Side-chain swaps in a nanobody designed against a bacterial pathogenicity locus protein

The target is a bacterial pathogenicity locus protein, or possibly one domain of it, with the sequence: MAFNAAEKAALLTVKGIGEKVILRLEQMGIDSLAKLAQANPQDITEQAASLVGSNCWKNSPQAKAAISMAVDFAQKSVLKADE

The binder is a nanobody (VHH), and its starting sequence is: EVQLLESGGGEVQPGGSLRLSCAASGFTISRYVMSWYRQAPGKQREWVSTIFLMDDTYYAESVKGRFTISRDNAKNTLYLQMSSLRAEDTAVYYCARESYTITSSGGVTYLIVWGQGTLVTVKP

The two are predicted to dock like this:
């Protein structure tokens, strides 16, 4: 599965989230905003760094901030308000 | 029962404007992610615009700056304001309610409820 067009359009507005990051999320099985909303940002940055074989990206404050913002966005965008 | 009923389509000259409406029944429109899609003859249905739960809006690049999605929660109605219309905008436009169901195993099921569609024809 892959993020749909609306989800990609929204994610691309998050600073630090581009096509390559989206592809890596999909490779990790995170292919919808609902799944992203359930993910732990730390686990994402660690697993994505393993896929590219680089610890520099994993430890980057920019990467951690971007992933945290994407997870927060997903949580707010697709979780229903209280009844 | 959940229903979506689009209206407002028709024929328009290039550069013209139309407002599409999608009357929702059986659910509260503000509690769901709502979208517009379109399908031109012989093409796959393509995404046009989405309004998420926080009322943030997103658009396909081909319509950005010309189309505006909005909703009126009091009327339980979704809108698509279209302006600067072009021949390539000719299509059947569909309203959609998008939702996610999280299973007990932690999986996610994605569901779309479609309207019947309304035809927009931009004359050459």
């Amino acid at each position: 599965m892959a993020f749909n067009a609306a989800e990609k359009a929204a994610l691309l507005t998050v600073k630090g989230i581009g096509e390559k990051v989206i592809l890596r999320l999909e490779q990790m099985g995170i292919d919808s905003l609902a799944k992203l909303a359930q993910a732990n940002p730390q686990d994402i940055t660690e697993q994505a760094a393993s896929l590219v074989g680089s610890n520099c990206w994993k430890n980057s404050p920019q990467a951690k901030a971007a992933i945290s913002m994407a997870v927060d966005f997903a949580q707010k965008s697709v979780l229903k308000a209280d009844e | 029962e959940v229903q979506l009923l689009e209206s407002g389509g028709g024929e328009v000259q290039p550069g013209g404007s139309l407002r599409l409406s999608c009357a929702a029944s059986g659910f509260t429109i503000s509690r769901y992610v709502m979208s517009w899609y379109r399908q031109a003859p012989g093409k796959q249905r393509e995404w046009v615009s989405t309004i998420f739960l926080m009322d943030d809006t997103y658009y396909a690049e081909s319509v950005k700056g010309r189309f505006t999605i909005s909703r009126d929660n009091a009327k339980n109605t979704l809108y698509l304001q279209m302006s600067s219309l072009r021949a390539e905008d000719t299509a059947v436009y569909y309203c959609a309610r998008e939702s996610y169901t999280i299973t007990s195993s932690g999986g996610v099921t994605y569901l779309i409820v479609w309207g019947q569609g309304t035809l927009v024809t931009v004359k050459p």

The site combines helices and loops from three stretches of the target: the N-terminal region up to Thr13, a middle segment from Asp31 to Gln38, and a C-terminal region from Phe73 to Ala81. Much of it is alanine-rich and nonpolar, with an acidic Glu7 and several lysines. The nanobody meets it with all three binding loops (CDR1, CDR2 and CDR3) and with its framework residue Trp47.

All structures and outcomes described here come from computation, with nothing measured. Each variant makes one swap in the incumbent, the best design so far, and only a swap that improves on it is carried forward. Nanobody residues are numbered sequentially along the chain.

The first variant changes methionine 54 to aspartate in CDR2, where the methionine rests against target Lys76. The predicted result is a large setback. No reliable bound arrangement emerges, so the aspartate's contacts are unknown. An acid beside a lysine might look attractive, but the methionine probably uses the lysine's hydrocarbon stem, which a short, charged side chain would cover poorly.

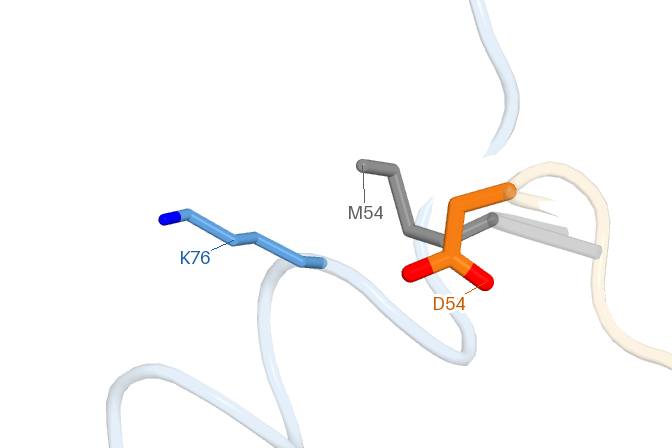
Methionine 54 to aspartate, overlaid on the incumbent's pose near target Lys76, with the old side chain gray, the new one orange and the target blue. Each close-up shows one of several predicted models, with close polar atoms joined by dashes; the text follows the consensus of the predictions, so the two can differ.

Also in CDR2, tyrosine 58 to phenylalanine removes the hydroxyl from a ring that lies on target Ala9, Ala10, Thr13 and Phe73. With this swap, the complex is expected to be about as stable as before. The new ring keeps the same partners, suggesting that the hydroxyl matters little. Elsewhere, binder Phe52 gains contact with target Phe73, while binder Leu53 loses its backbone hydrogen bond to target Ser77. The tyrosine stays.

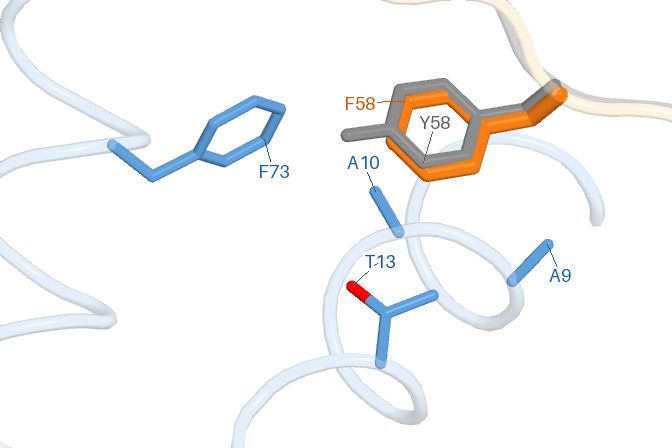
Tyrosine 58 to phenylalanine, with target Ala9, Ala10, Thr13 and Phe73.

In CDR3, tyrosine 100 to leucine replaces a residue that hydrogen-bonds to target Glu7 and sits against Ala34 and Val78. In predicted binding, the advantage goes to the incumbent by a wide margin. The variant cannot be placed on the target with confidence. Leucine probably lacks the reach and broad, flat surface with which the aromatic ring spans these separate stretches of the target.

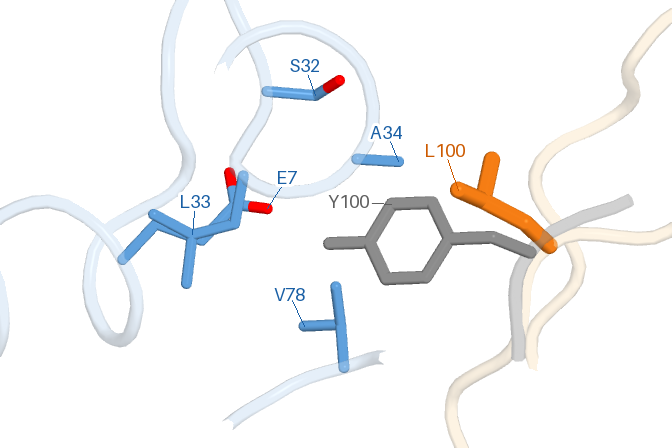
Tyrosine 100 to leucine, overlaid on the incumbent's pose beside target Glu7, Ala34 and Val78.

Arginine 31 to valine alters a CDR1 residue that only grazes target Lys80. The swap seems to diminish predicted affinity, and it leaves the binding geometry uncertain. So slight a contact does not explain the loss, although the arginine may offer a longer-range attraction to the target's acidic tail, Asp82 and Glu83.

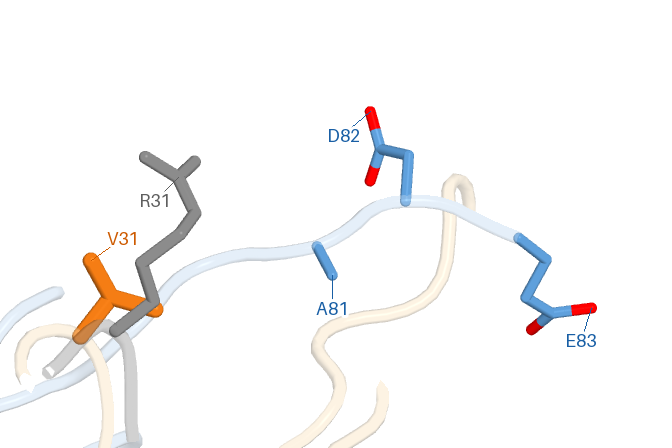
Arginine 31 to valine, with target Ala81, Asp82 and Glu83.

Threonine 50 to arginine replaces a small CDR2 side chain in contact with target Ala6. The computed verdict is a severe setback, with no dependable placement of the binder. The same alanine also touches binder Trp47 and Phe52, so a long, charged side chain probably finds too little room here.

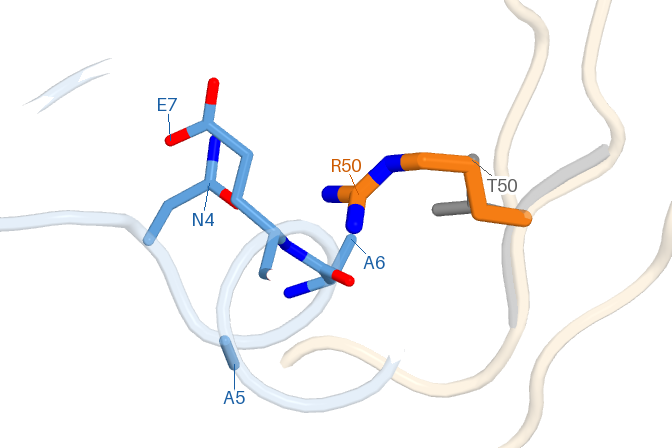
Threonine 50 to arginine, overlaid on the incumbent's pose near target Asn4, Ala5, Ala6 and Glu7.

Leucine 53 to arginine changes a CDR2 residue that lies along target Ser77, Val78 and Leu79 and shares a backbone hydrogen bond with that serine. Once the binder acquires this swap, the complex is predicted to be more stable, and the variant becomes the incumbent. Arginine touches the same residues but hydrogen-bonds to the backbone of target Val78. Its long stem plausibly stands in for leucine while its tip adds polar bonding.

The surrounding interface also adjusts, which may contribute. Binder Tyr32 and Ser99 now meet target Leu79, binder Tyr100 trades its hydrogen bond with target Glu7 for one with Gln38, and binder Thr50 and Phe52 lose contact with target Ala6.

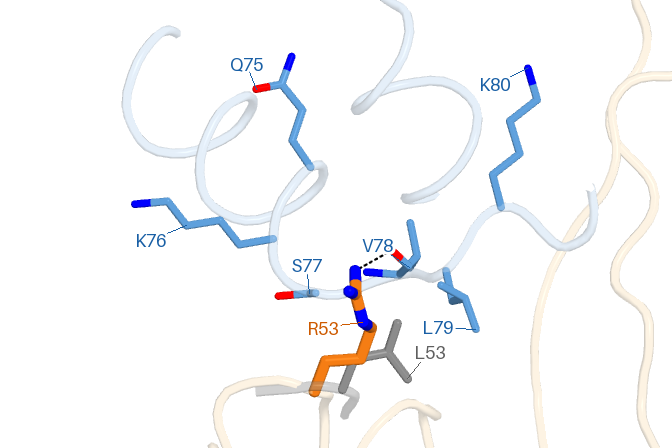
Leucine 53 to arginine, with the target stretch from Gln75 to Lys80.

Tyrosine 110 to histidine affects a CDR3 residue that, in the new incumbent, contacts target Glu7, Ser32 and Ala34 and hydrogen-bonds to Glu7 and the backbone of Leu33 and Ala34. The comparison of modelled binding favors the incumbent. Histidine merely brushes target Asn4, and binder Tyr100 loses its bond to target Gln38. The smaller ring apparently gives up the tyrosine's network without supplying a substitute.

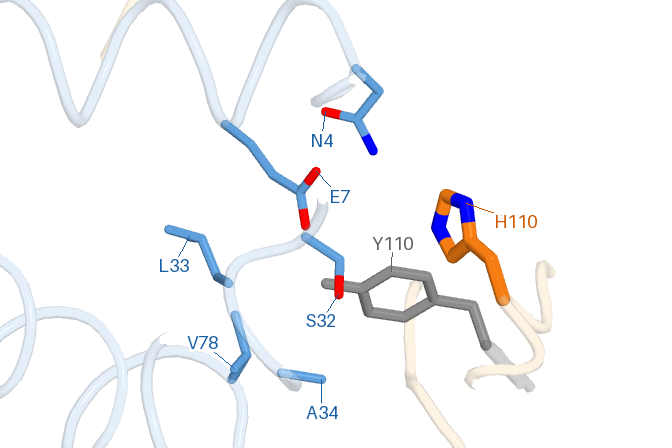
Tyrosine 110 to histidine, with target Asn4, Glu7, Ser32, Leu33 and Ala34.

Arginine 31 to asparagine puts a neutral, polar residue at a CDR1 position now in marginal contact with target Leu79. This appears to weaken predicted binding. Asparagine makes the same faint contact, so direct interactions do not account for the difference. Valine and asparagine both remove a positive charge, which fits an electrostatic role for the arginine without proving it.

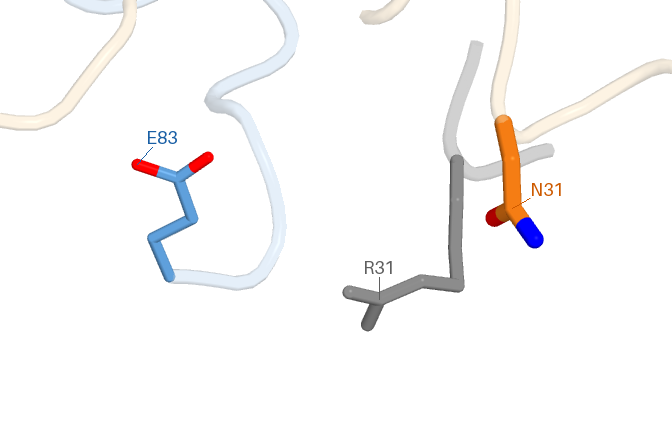
Arginine 31 to asparagine, with target Glu83.

Tyrosine 110 to lysine exchanges the ring that engages target Glu7 and Ser32 through Ala34 for a flexible, positive side chain. In sum, the prediction is a neutral change, and the incumbent stands. Lysine forms a salt bridge with target Glu7, and binder Thr50 regains target Ala6. The charge pair seems roughly to repay the lost packing and hydrogen bonds.

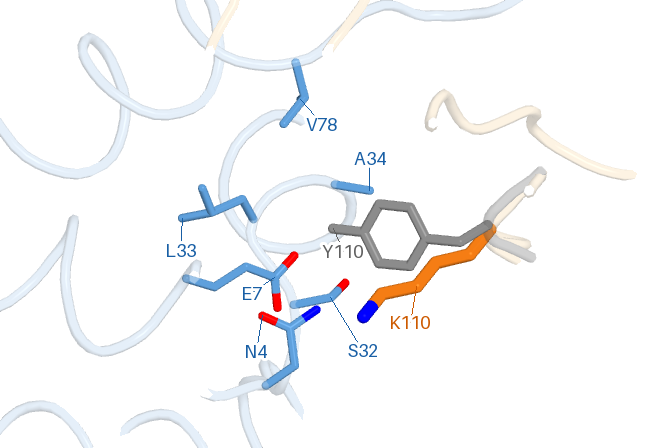
Tyrosine 110 to lysine, with target Asn4, Glu7, Ser32 and Ala34.

Tyrosine 100 to tryptophan enlarges a CDR3 residue that now touches target Ala34, Val78, Leu79 and Lys80, hydrogen-bonds to Gln38, and pairs its backbone with those of Leu79 and Ala81. Given this swap, the modelled complex is about as stable as before, so it is not adopted. The binder shifts its pose. Tryptophan hydrogen-bonds to target Glu7, lies against Glu7, Leu33 and Val78, and keeps the backbone link to Leu79, while binder Tyr110 loses its own bond to the glutamate. Taken with the leucine variant, this suggests that a large aromatic ring matters more here than any one side-chain hydrogen bond.

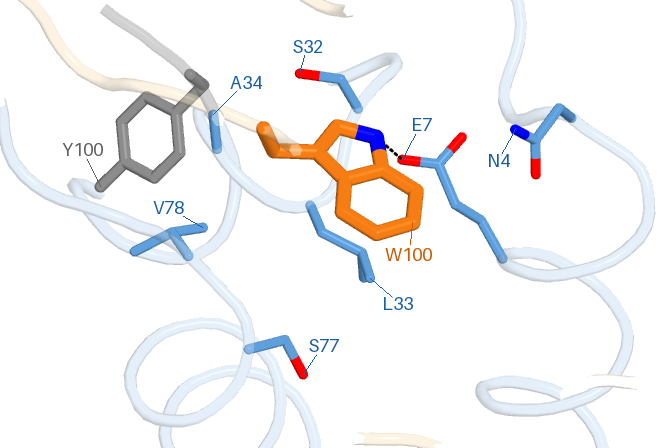
Tyrosine 100 to tryptophan, with target Glu7, Leu33, Ala34 and Val78.

Valine 33 to histidine adds bulk at a CDR1 position that scarcely reaches target Ser77 and Val78. On computed binding, the incumbent has the advantage. Histidine contacts target Ser77 and hydrogen-bonds to its backbone, but binder Arg53 loses its packing against target Ser77 and Val78 and bonds to the backbone of Lys76. The likely cost is the displacement of a useful neighbor.

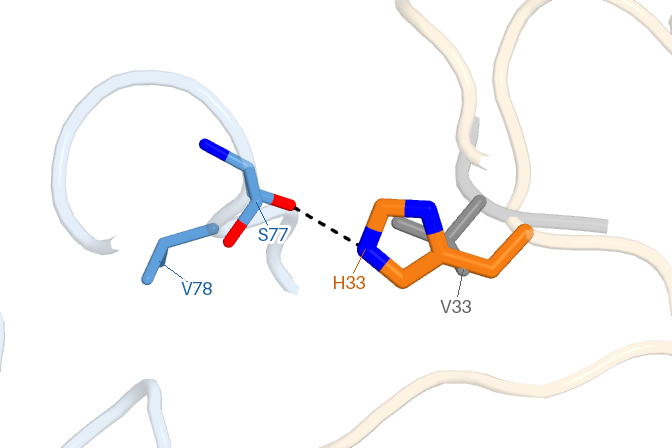
Valine 33 to histidine, with target Ser77 and Val78.

Tyrosine 110 to arginine again replaces the ring lying against target Glu7, Ser32 and Ala34. The swap seems to enhance predicted affinity, and it joins Arg53 in the incumbent. The new arginine forms a salt bridge with target Glu7, touches Met1 and hydrogen-bonds to the backbone of Ala2, while binder Thr50 recovers target Ala6. Lysine provides both the salt bridge and that recovery yet only ties, so arginine's added hold on the target's N-terminus is the probable difference.

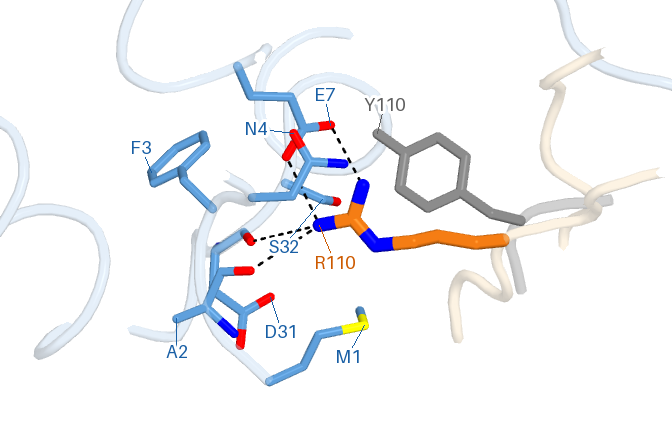
Tyrosine 110 to arginine, with target Met1, Ala2, Asn4 and Glu7.

Valine 108 to proline alters a CDR3 residue resting on target Ala34 and Lys35. The predicted outcome is a setback. Proline keeps both partners and adds target Gln38, but binder Tyr100 and Ile102 lose their interactions with that glutamine, and binder Arg53 loses its packing against target Val78. Proline's constrained backbone may reshape the loop at its neighbors' expense.

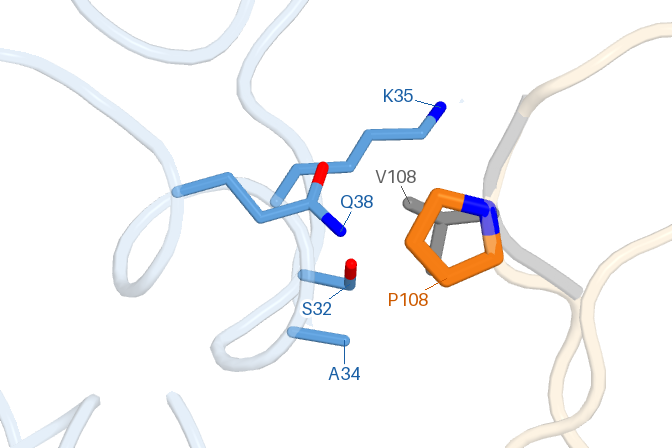
Valine 108 to proline, with target Ser32, Ala34, Lys35 and Gln38.

Tyrosine 32 to lysine replaces a CDR1 ring that leans on target Leu79. With the lysine in place, the complex is expected to be more stable, and the swap is carried forward. Lysine keeps that contact, and binder Arg110 gains one with target Asn4. However, binder Arg53 loses its hydrogen bond to target Val78, and binder Tyr100 and Ile102 let go of target Gln38. The contacts do not explain the gain, though attraction to the target's acidic tail is one possibility.

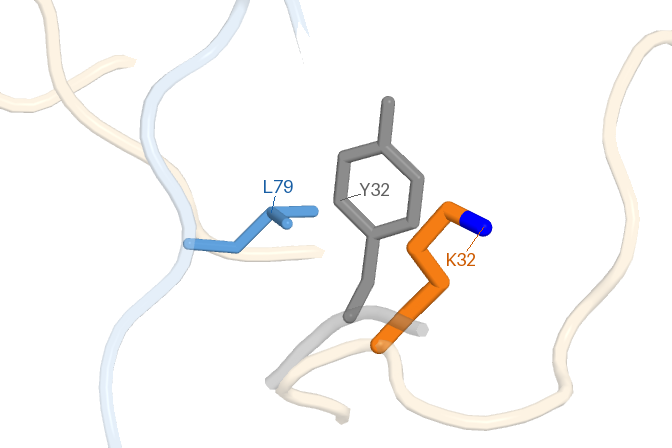
Tyrosine 32 to lysine, with target Leu79.

Arginine 53 to phenylalanine puts a rigid ring where the CDR2 arginine runs along target Ser77, Val78 and Leu79. Predicted binding favors the incumbent heavily. Phenylalanine leaves that stretch and touches target Lys76 instead. Since leucine and arginine both follow the stretch, the difficulty is probably the ring's shape, perhaps compounded by the loss of charge.

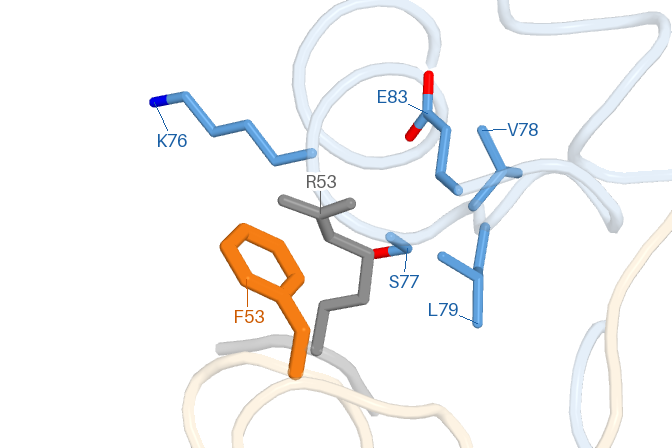
Arginine 53 to phenylalanine, with target Lys76, Ser77, Val78 and Leu79.

Serine 99 to isoleucine enlarges a CDR3 residue that only skims target Leu79 and Ala81. The swap appears to diminish modelled affinity sharply. Isoleucine finds no consistent partner, and binder Lys32 and Tyr100 both lose target Leu79, including the tyrosine's backbone hydrogen bond. New interactions made by binder Phe52, Arg53 and Tyr100 evidently do not compensate. A bulky, branched residue probably keeps the loop from lying close to the target's backbone.

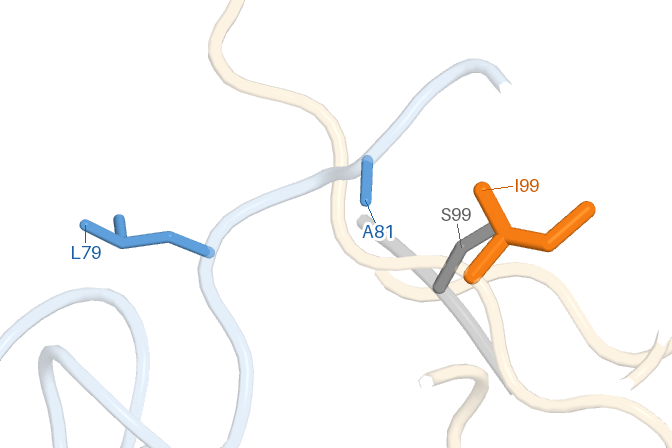
Serine 99 to isoleucine, with target Leu79 and Ala81.

The best design overall combines leucine 53 to arginine, tyrosine 110 to arginine and tyrosine 32 to lysine. It is predicted to bind far better than the starting nanobody, and its interface is modelled with confidence.

Its sequence is: EVQLLESGGGEVQPGGSLRLSCAASGFTISRKVMSWYRQAPGKQREWVSTIFRMDDTYYAESVKGRFTISRDNAKNTLYLQMSSLRAEDTAVYYCARESYTITSSGGVTRLIVWGQGTLVTVKP

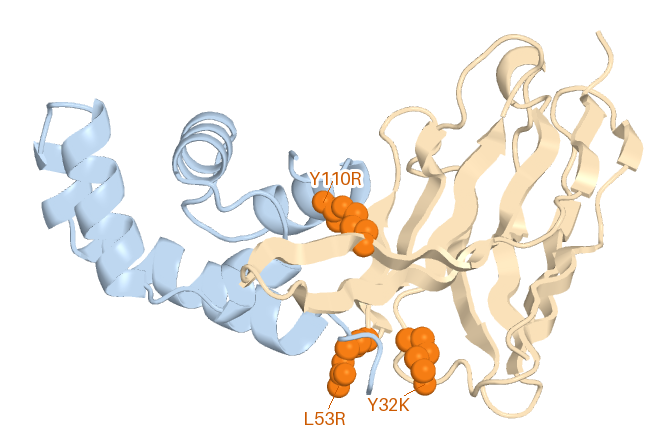
The whole final complex, with the target pale blue, the binder pale orange and the changed side chains Lys32, Arg53 and Arg110 as orange spheres.

The predictions favor a binder that covers the target's alanine-rich N-terminal helix with aromatic rings at Trp47, Phe52 and Tyr58, where phenylalanine serves about as well as tyrosine. In CDR3 they favor a large aromatic residue at position 100, with its backbone paired to target Leu79. Around this core they prefer long, positive side chains on the binder: Arg110 to engage target Glu7 and the nearby N-terminus, Arg53 to follow target Ser77 through Leu79, and Arg31 and Lys32 near the target's tail. Binder Met54 supplies a nonpolar contact with target Lys76.

The predictions also favor keeping binder positions 33, 50 and 99 small, even where they make little contact. They argue against aspartate at 54, phenylalanine at 53, leucine at 100, histidine at 110, proline at 108 and removal of the charge at 31. On this target, a new contact seems worth having only if the neighboring residues can keep their hold on the C-terminal stretch.